One serine, in a loop just past a helix of the copper chaperone CopZ from the Bacteroidota/Chlorobiota group, draws hydrogen bonds from both chains of the starting antibody Fv. Every structure and every verdict on binding here is computed, with no experiment behind it.

Target: MLTIIKSEKRVQVWVFKTNIRFKKDLLLIAPLLNRTSAILNWNVDRGDVDKVLRIESLHLQAQQIIDLVQQAGYHCEELPD

Starting Fv: VH: DVKLVESGGGLVKPGGSLKLSCAASGFTFSDYWMSWVRQTPEKRLEWVAIIRSDGSQKYYSDSVKGRFTISRDNAKNTLYLQMSSLKSEDTAMYYCTRREYASYDPGYKSYWGQGTSVTVSS VL: DIQMTQSPASLSASVGETVTITCRASGNVLIELAWYQQKQGKSPQLLVYNAYNLADGVPSRFSGSGSGTQYSLKINSLQPEDFGSYYCQHKLFYPWTFGGGTKLEIK

Predicted starting complex, target first:
């Protein structure tokens, strides 16, 4: 887990391996992540072999984010280190 | 001490406009997301809108989207709600609130103003 | 949008009794749920955040519980100052919706 301390009270950065691969996948996941109030920013590096999802969170922990992504039908596992 | 003071409420006819203000003191205003919550005469609480600490993101309830605009002036420590196309359903006490984080630190509590009353009536 | 169904709408109880107020969410809110108390003529005040954690200055006779879609606020050994209205609110997704409230009155 990467932790970034900002003026907005300890914004945390989480990174995950996913199968969010195609533009259609982004269209399905983006509404969910955008309406999640504790997620301040997110992106997916679909060029990466792991399709890395990066989340900037106020307080959500990795398992909560994993649960959200899996509810949308996508694989999500925390990348270590 | 954190203090939030709303103003700008009043009586307005349907279709009219009002701009609410919330003066903030006792904390670094530019560090916090700020929100408006309203309470109807029937005592229902309704979240209205929220704005990011730097003003870059805004979110609205479906009932006010397209009619209300939340904004802030961090140099003046003031939150605003521009209300347009007002309906009788917008009649409520409007509260300014500071977004509370799920803090890892002790001392977590909420901060609400005393409210400003808006009545939309013919 | 997630809707919050709060019950009961009103409740009469005596000092010293224990009461429980419940909220059901129309979708999983992942413990992103708060409870508020509102006394007559005052703005709401936070009691519980993240389903379980007491806000600063809240007596230990208050407790929150639940997960997923079902959450409860329990007040042990009611005191005279506990009478008023109680609201739940989820904060997982925008919009942040409230339950309909529970008015707790002295019997």
């Amino acid at each position: 887990m990467l932790t970034i301390i900002k003026s907005e009270k300890r914004v945390q950065v989480w990174v995950f391996k996913t199968n969010i691969r195609f533009k259609k996948d982004l269209l399905l996941i983006a509404p969910l992540l955008n309406r999640t109030s504790a997620i301040l920013n997110w992106n997916v590096d679909r060029g990466d072999v792991d399709k890395v999802l990066r989340i900037e969170s106020l307080h959500l922990q990795a398992q909560q984010i994993i649960d959200l992504v899996q509810q949308a039908g996508y694989h999500c596992e925390e990348l270590p280190d | 001490d954190v203090k939030l003071v709303e103003s700008g409420g009043g009586l307005v006819k349907p279709g009219g406009s009002l701009k609410l203000s919330c003066a903030a003191s006792g904390f670094t205003f530019s560090d916090y997301w700020m929100s408006w919550v309203r309470q109807t005469p029937e005592k229902r609480l309704e979240w209205v809108a929220i704005i990011r600490s730097d003003g870059s993101q805004k979110y609205y309830s479906d009932s006010v989207k397209g009619r209300f605009t939340i904004s802030r002036d961090n140099a003046k420590n003031t939150l605003y709600l521009q209300m347009s196309s007002l309906k009788s359903e917008d009649t409520a006490m409007y509260y300014c609130t500071r977004r509370e984080y799920a803090s890892y630190d002790p001392g977590y509590k909420s901060y609400w103003g005393q409210g400003t009353s808006v009545t939309v009536s013919s | 949008d997630i809707q919050m169904t709060q019950s009961p709408a009103s409740l009469s109880a005596s000092v010293g009794e224990t009461v429980t107020i419940t909220c059901r969410a129309s979708g999983n809110v992942l413990i992103e749920l708060a409870w508020y108390q509102q006394k007559q003529g005052k703005s709401p005040q936070l009691l519980v955040y993240n389903a379980y954690n007491l806000a600063d200055g809240v007596p230990s006779r208050f407790s929150g519980s639940g997960s997923g879609t079902q959450y409860s606020l329990k007040i042990n050994s009611l005191q005279p100052e506990d009478f008023g209205s109680y609201y739940c609110q989820h904060k997982l997704f925008y919009p942040w919706t409230f339950g309909g409230g529970t008015k707790l009155e002295i019997k």

That serine is Ser37. Binder residues are marked HC (heavy chain) or LC (light chain), while unmarked residues belong to CopZ. Numbering is sequential along each chain. Each round makes replacements in the parent sequence, the best design so far, and is judged against it.

Problem 1. Would HC p.Asp31Ser + LC p.Leu30Ile strengthen the binder's grip on CopZ?

Solution. No, the predicted grip weakens, and the parent sequence stays. In CDR-H1, HC Ser31 gains a backbone hydrogen bond to Ser7, where the aspartate only grazed Ser7 and Glu8. In CDR-L1, LC Ile30 keeps its backbone bond to Gln64 but packs against that residue instead of Leu68. Losing the hydrophobic leucine pairing may outweigh the new bond.

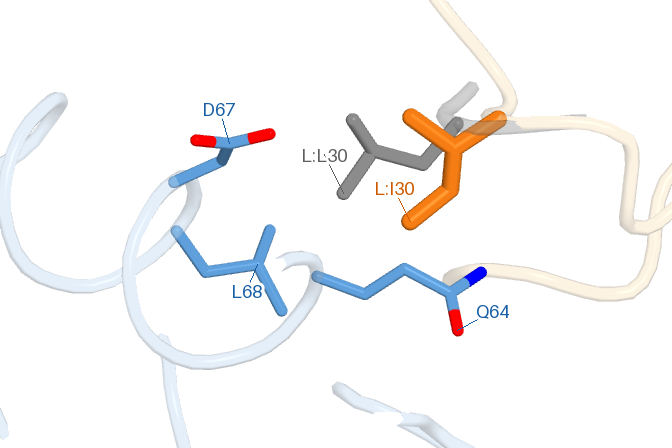
LC p.Leu30Ile beside Gln64, Asp67 and Leu68, with the old side chain gray, the new one orange and target residues blue. Here and below, any dashes link polar atoms that lie close in one sampled model; the description keeps to bonds found in a majority of the models.

Problem 2. True or false: with HC p.Tyr101Phe + LC p.Phe93Leu, the binder no longer binds as well as the parent sequence.

Solution. False; it is predicted to bind better and becomes the parent sequence. In CDR-H3, HC Phe101 keeps Leu58 and trades Glu8 for Ser7. In CDR-L3, LC Leu93 releases Leu68 but holds Leu32, Arg35 and Thr36. Arg35 gains a salt bridge from LC Asp1 and another backbone bond from LC Tyr94, although HC Ala102 leaves His59. The smaller leucine may let the light chain settle closer, but either replacement could be responsible.

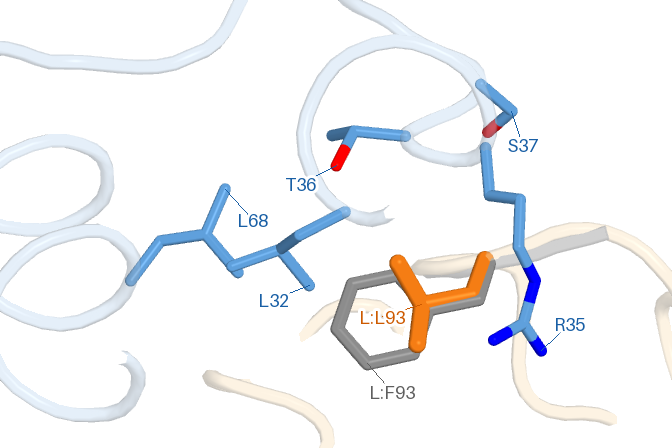
LC p.Phe93Leu among Leu32, Arg35, Thr36 and Leu68.

Problem 3. What does HC p.Asp31Ser + LC p.Pro95Phe do to binding?

Solution. Negative, and strongly so in the prediction; the parent sequence stays. The variant has no reliable pose. HC Asp31 had rested against Lys6 and bonded through its backbone to Ser7. LC Pro95 only brushed Arg35, but its rigid ring may shape CDR-L3 for its neighbours.

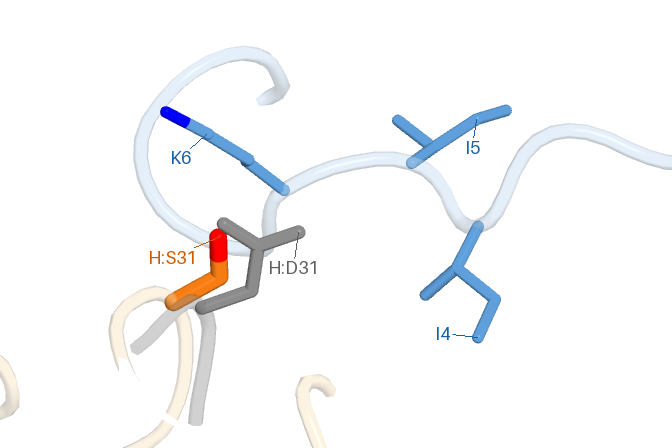
HC p.Asp31Ser, overlaid on the parent's pose near Ile4, Ile5 and Lys6.

Problem 4. Could HC p.Tyr32Met + HC p.Tyr104Glu cost the binder some of its grip?

Solution. No, the modelled grip stays about as before, and the parent sequence is kept. HC position 32 makes no lasting contact either way. HC Tyr104 had packed against Ser7 and Arg10 and bonded to the Arg10 backbone, none of which the glutamate does. Bonds from HC Trp33 and HC Ser53 to Glu8 also vanish, suggesting that this edge of the interface contributes little here.

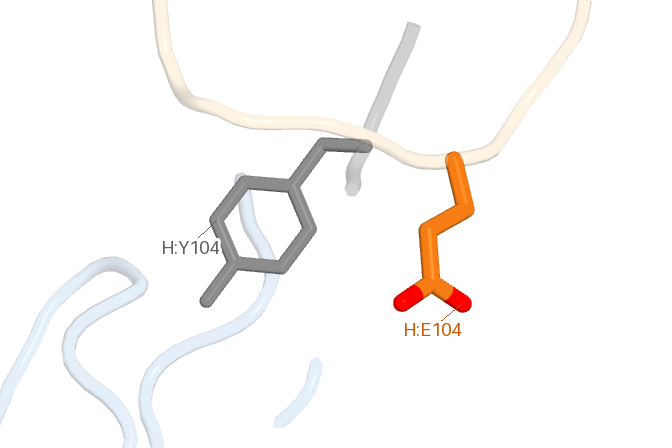
HC p.Tyr104Glu, with the old binder overlaid on the new pose and no target residue near enough to draw.

Problem 5. Report the expected binding outcome of HC p.Trp33Phe + HC p.Tyr108Leu relative to the parent sequence.

Solution. Likely improved, and both replacements carry forward. HC Phe33 still packs against Leu40 but lacks the ring NH that bonded to Glu8. HC Arg52, in CDR-H2, exchanges its Glu8 salt bridge for a bond to the Leu40 backbone, while HC Asp31 and HC Ser53 lose hydrogen bonds. A closer fit around Leu40 may compensate, though HC position 108, off the interface before and after, could act indirectly.

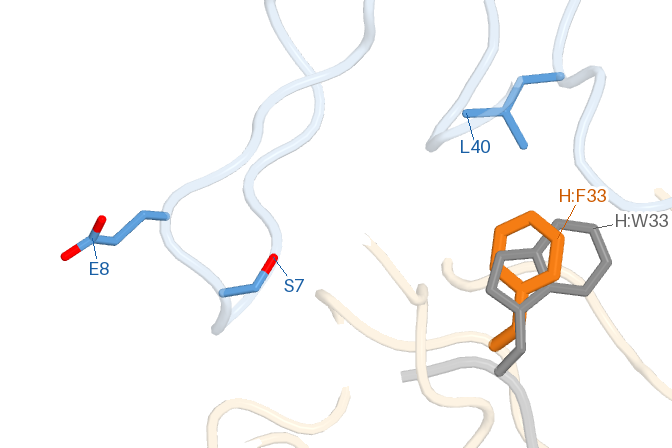
HC p.Trp33Phe near Ser7, Glu8 and Leu40.

Problem 6. Would HC p.Lys58Gln + HC p.Arg99Val + HC p.Asp105Asn tighten the binder's hold?

Solution. Yes, predicted binding strengthens, making this the parent sequence. None of the new residues contacts CopZ steadily. HC Lys58 did not either, and HC Asp105 only skimmed Ser7, but HC Arg99 had packed against Ser37 and bonded to its backbone. HC Phe101 now gains Ser37 and His59, so removing the long arginine plausibly makes room for the ring. The three effects cannot be separated.

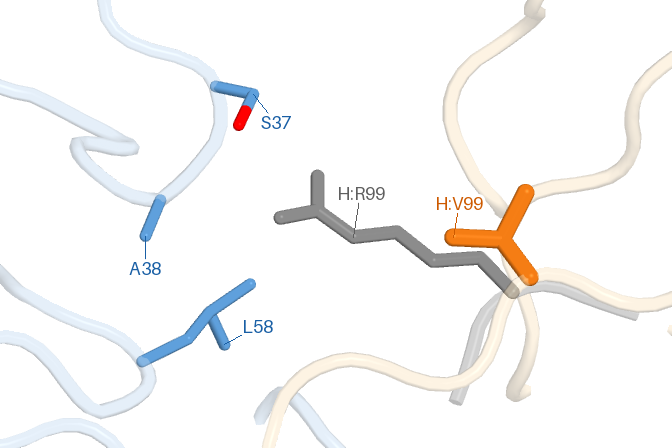
HC p.Arg99Val near Ser37, Ala38 and Leu58.

Problem 7. True or false: HC p.Ser103Leu + HC p.Tyr104Arg + LC p.Leu93Tyr leaves the binder holding CopZ less well.

Solution. True, it is predicted to bind far less well and is dropped. HC Leu103 exchanges the serine's Arg10 bond for packing on His59, which HC Ala102 loses. HC Arg104 abandons the tyrosine's contacts with Arg10 and Gln12. LC Tyr93 reaches Leu68, but the two Arg35 interactions gained in round 2 disappear, hinting again that a ring here hinders the light chain's approach.

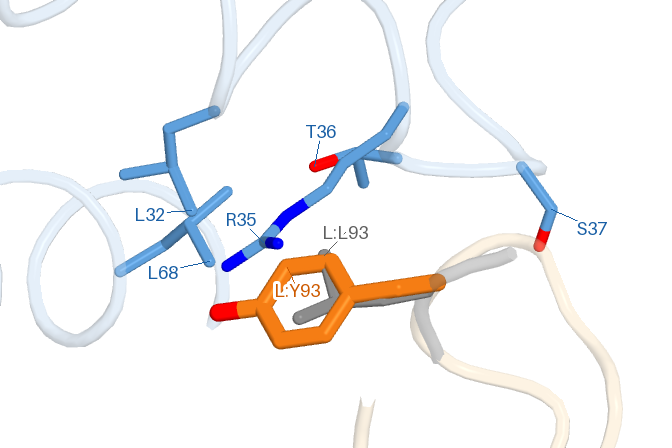
LC p.Leu93Tyr among Leu32, Arg35, Thr36 and Leu68.

Problem 8. What verdict describes the effect of LC p.Tyr94Ile + LC p.Pro95Ser on binding?

Solution. Negative, by a wide computed margin, so the parent sequence stands. No dependable pose emerges. LC Tyr94 had gripped Arg35 through backbone bonds and lain against Arg35 and Ser37, with LC Pro95 at the fringe. Removing both the aromatic surface and the proline's restraint may unsettle the loop.

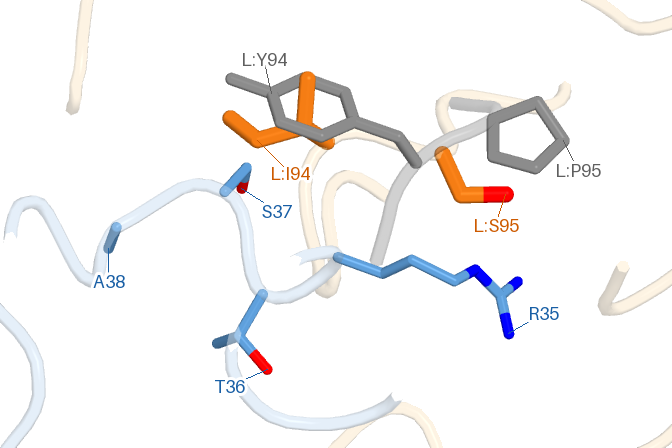
LC p.Tyr94Ile + LC p.Pro95Ser, overlaid on the parent's pose beside Arg35, Thr36 and Ser37.

Problem 9. Could HC p.Asn105Ile + LC p.Leu92Thr loosen the grip?

Solution. Yes, the predicted grip loosens greatly, and neither replacement is kept. HC Ile105 merely grazes Glu8, where the asparagine had no steady partner. LC Thr92 retains both of the leucine's backbone bonds to Ser37. Yet the binder shifts: HC Phe101 and HC Ala102 stop packing on His59 as HC Ser103 takes over, and LC Leu30 leaves Asp67. The Ser37 bonds alone seem insufficient to fix the pose.

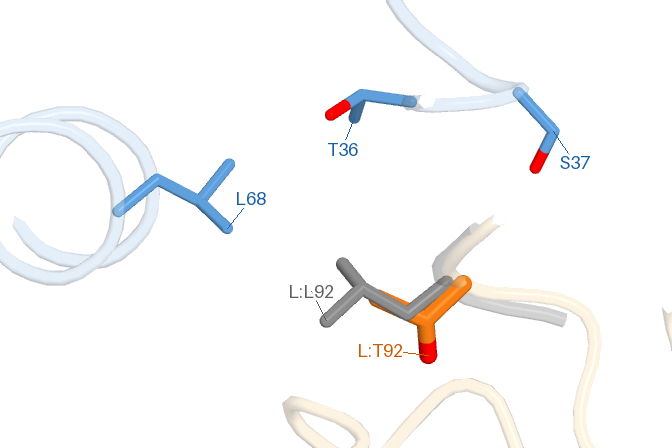
LC p.Leu92Thr beside Thr36, Ser37 and Leu68.

Problem 10. Report how HC p.Ser53Thr + LC p.Leu92Gly is expected to bind relative to the parent sequence.

Solution. Likely much impaired; the parent sequence remains. HC Thr53 packs against Ile5 in place of the serine's bond to Glu8, and LC Gly92 keeps just one Ser37 bond. The pose moves, LC Leu30 loses Asp67, and LC Glu32 loses Leu60 and its Gln64 bond. The leucine side chain may normally brace neighbouring CDR-L1.

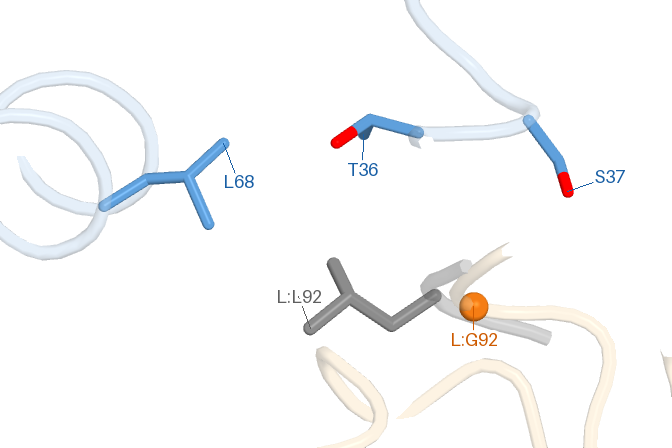
LC p.Leu92Gly beside Thr36, Ser37 and Leu68.

Problem 11. Would HC p.Ser53Thr + HC p.Ala102Gln + LC p.Leu92Thr strengthen binding?

Solution. No, modelled binding weakens sharply, and the variant is set aside. HC Thr53 again forfeits Glu8. HC Gln102 packs against His59 without the alanine's backbone bond to it. LC Thr92 preserves both Ser37 bonds, yet LC Glu32 again loses Leu60 and Gln64, consistent with a bracing role for the leucine.

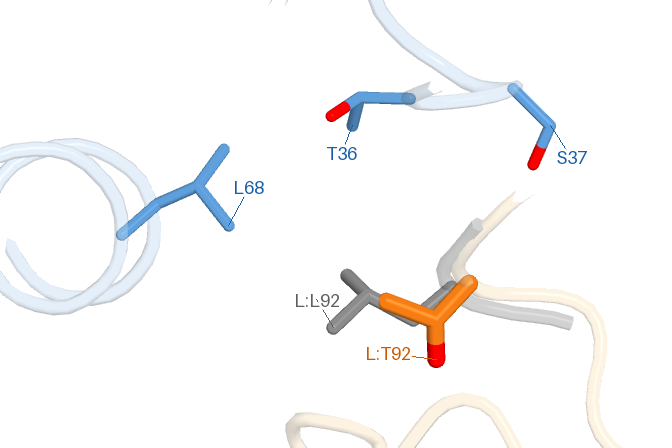
LC p.Leu92Thr with Thr36, Ser37 and Leu68.

Problem 12. True or false: with HC p.Ala102Tyr + LC p.Leu92Gln, binding falls short of the parent sequence's.

Solution. True, far short in the prediction, so nothing carries forward. HC Tyr102 only brushes His59, perhaps being too bulky to nestle where alanine packs and bonds. LC Gln92 drops one Ser37 bond, and LC Glu32 suffers the same two losses. Glutamine approximates leucine's size, so hydrophobic character may matter too.

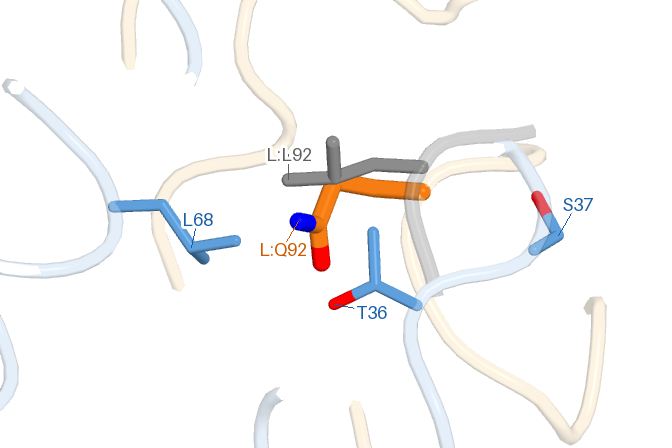
LC p.Leu92Gln next to Thr36, Ser37 and Leu68.

Problem 13. How does HC p.Arg52Ser + HC p.Tyr104Glu affect binding?

Solution. Negative, as computed; the parent sequence holds. The short HC Ser52 loses the arginine's packing and hydrogen bond at Leu40. HC Glu104 lies against Lys9 instead of Arg10 and Gln12. Because round 4 tolerated this glutamate, suspicion falls on losing the arginine, although the parent sequence differed then.

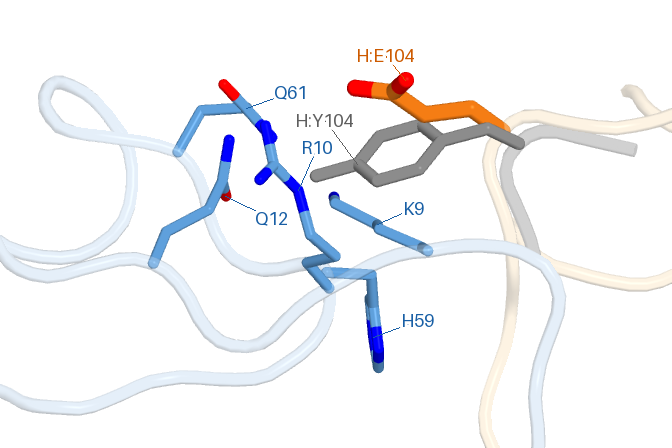
HC p.Tyr104Glu near Lys9, Arg10 and Gln12.

Problem 14. Could HC p.Phe33Gly + HC p.Ala102Thr + HC p.Pro106Met cost the binder any grip?

Solution. Yes, the predicted grip slackens, and the variant is dropped. HC Gly33 swaps Leu40 packing for a backbone bond to Glu8, HC Thr102 only skims Ile5 and His59, and HC Met106 reaches Ile4, where the proline had no steady contact. In the shifted pose, HC Asp31 engages Glu8 and Lys9, while HC Arg52 loses its Leu40 bond. These N-terminal gains apparently cannot replace Leu40 and His59.

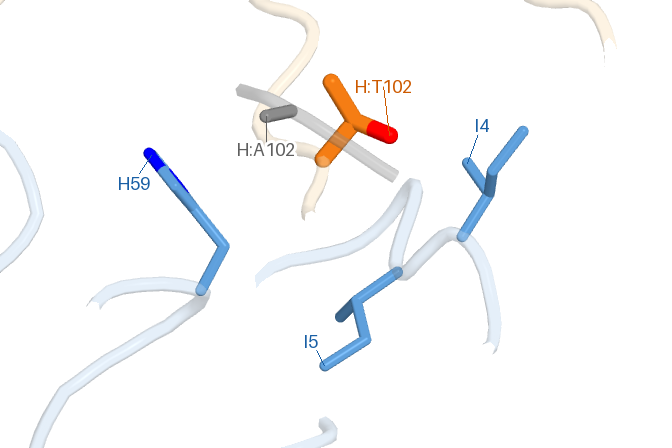
HC p.Ala102Thr near Ile4, Ile5 and His59.

Problem 15. Report the expected outcome for binding of HC p.Asp31Arg + HC p.Ser103Gln + LC p.Tyr94Lys.

Solution. Likely far below the parent sequence, which stays. With no trustworthy pose, only the old contacts offer clues. HC Asp31 had a salt bridge with Lys6, HC Ser103 bonded to Arg10, and LC Tyr94 held Arg35. Introducing positive charges opposite Lys6 and Arg35 could be repulsive.

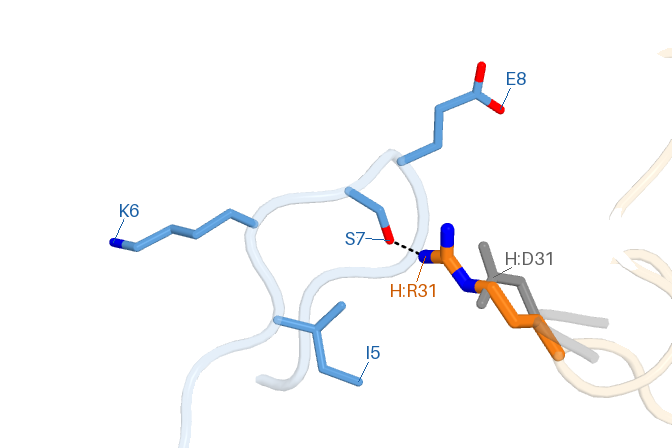
HC p.Asp31Arg, overlaid on the parent's pose near Lys6, Ser7 and Glu8.

Problem 16. Would HC p.Asp31Ser + LC p.Trp96Tyr improve the grip?

Solution. No, the computed grip is much weaker, and the parent sequence is retained. HC Ser31 gives up the Lys6 salt bridge and just grazes Ser7. LC Tyr96 bonds to and packs against Ser37 as the tryptophan did, and HC Tyr104 gains a bond to Gln61. The lost charge pair or smaller ring may matter, but the contacts hardly explain so large a fall.

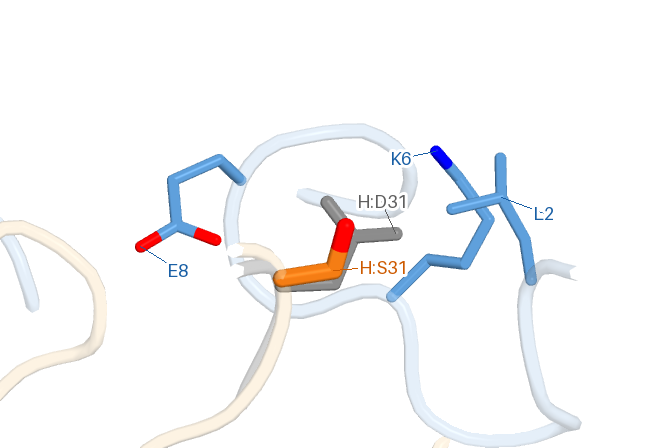
HC p.Asp31Ser near Leu2, Lys6 and Glu8.

Problem 17. True or false: with HC p.Phe101Tyr + HC p.Ser103Asp + LC p.Leu92Asp, the binder no longer matches the parent sequence.

Solution. True; predicted binding is far poorer, no convincing pose is found, and the variant is discarded. HC Phe101 had nestled among Ser37, Ala38, Leu58 and His59, where a hydroxyl may now fit badly. The aspartates replace HC Ser103, bonded to Arg10, and LC Leu92, bonded to Ser37. Charge at the latter position could be costly, though no cause is isolated.

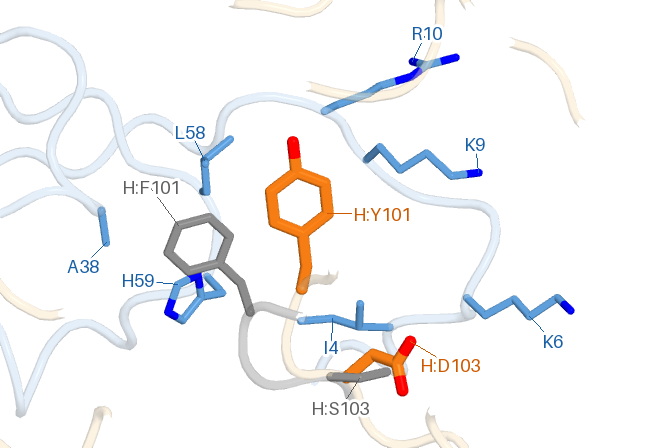
HC p.Phe101Tyr + HC p.Ser103Asp, overlaid on the parent's pose near Arg10, Ala38, Leu58 and His59.

Problem 18. What is the effect of HC p.Phe33Tyr + HC p.Phe101His on binding?

Solution. Negative, heavily so in the model, and the parent sequence stays. The pose shifts, HC Tyr33 keeps only a glancing contact with Leu40, and HC His101 retains Leu58 but loses Ser37, Ala38 and His59. Both rings become more polar, which probably suits these leucine-containing patches poorly.

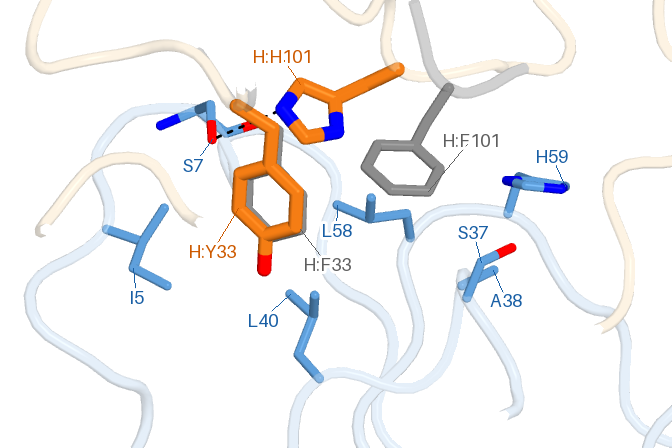
HC p.Phe101His + HC p.Phe33Tyr near Ser37, Leu40, Leu58 and His59.

The best design overall comes from round 6. It carries HC p.Trp33Phe + HC p.Lys58Gln + HC p.Arg99Val + HC p.Tyr101Phe + HC p.Asp105Asn + HC p.Tyr108Leu + LC p.Phe93Leu, and is predicted to bind far better than the start, with a confidently modelled interface.

Final Fv: VH: DVKLVESGGGLVKPGGSLKLSCAASGFTFSDYFMSWVRQTPEKRLEWVAIIRSDGSQQYYSDSVKGRFTISRDNAKNTLYLQMSSLKSEDTAMYYCTRVEFASYNPGLKSYWGQGTSVTVSS VL: DIQMTQSPASLSASVGETVTITCRASGNVLIELAWYQQKQGKSPQLLVYNAYNLADGVPSRFSGSGSGTQYSLKINSLQPEDFGSYYCQHKLLYPWTFGGGTKLEIK

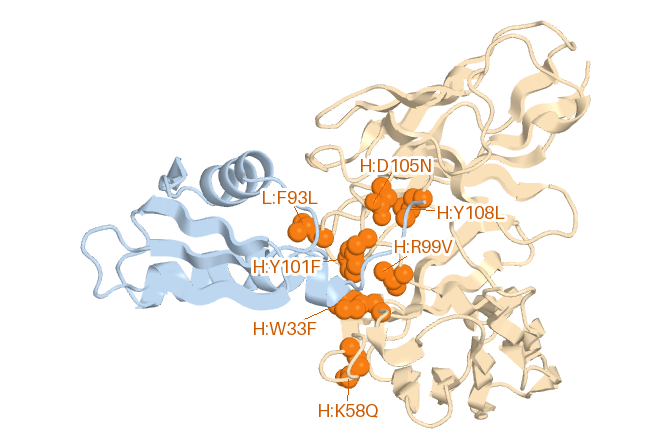
The final complex, with CopZ pale blue, the binder pale orange and side chains that differ from the start as orange spheres.

What does CopZ want from a binder? Since replacements always came in groups, each preference is an inference. The predictions favor a CDR-L3 that clasps Arg35 and Ser37, largely through backbone bonds, with leucines at LC 92 and 93 followed by LC Tyr94, LC Pro95 and LC Trp96. LC Asp1 pairs with Arg35, while LC Leu30 and LC Glu32 hold the surface from His59 to Leu68.

On the heavy chain, they favor phenylalanine at HC 101 against Leu58 and His59, with room left by HC Val99 and a small HC Ala102 alongside. Leu40 suits HC Phe33 and the long reach of HC Arg52, and Lys6 suits an acidic HC Asp31. The predictions disfavor polar rings at HC 33 and 101, bulk at HC 102, aromatics at LC 93, small or polar residues at LC 92, loss of LC Pro95, and positive charge facing Lys6 or Arg35.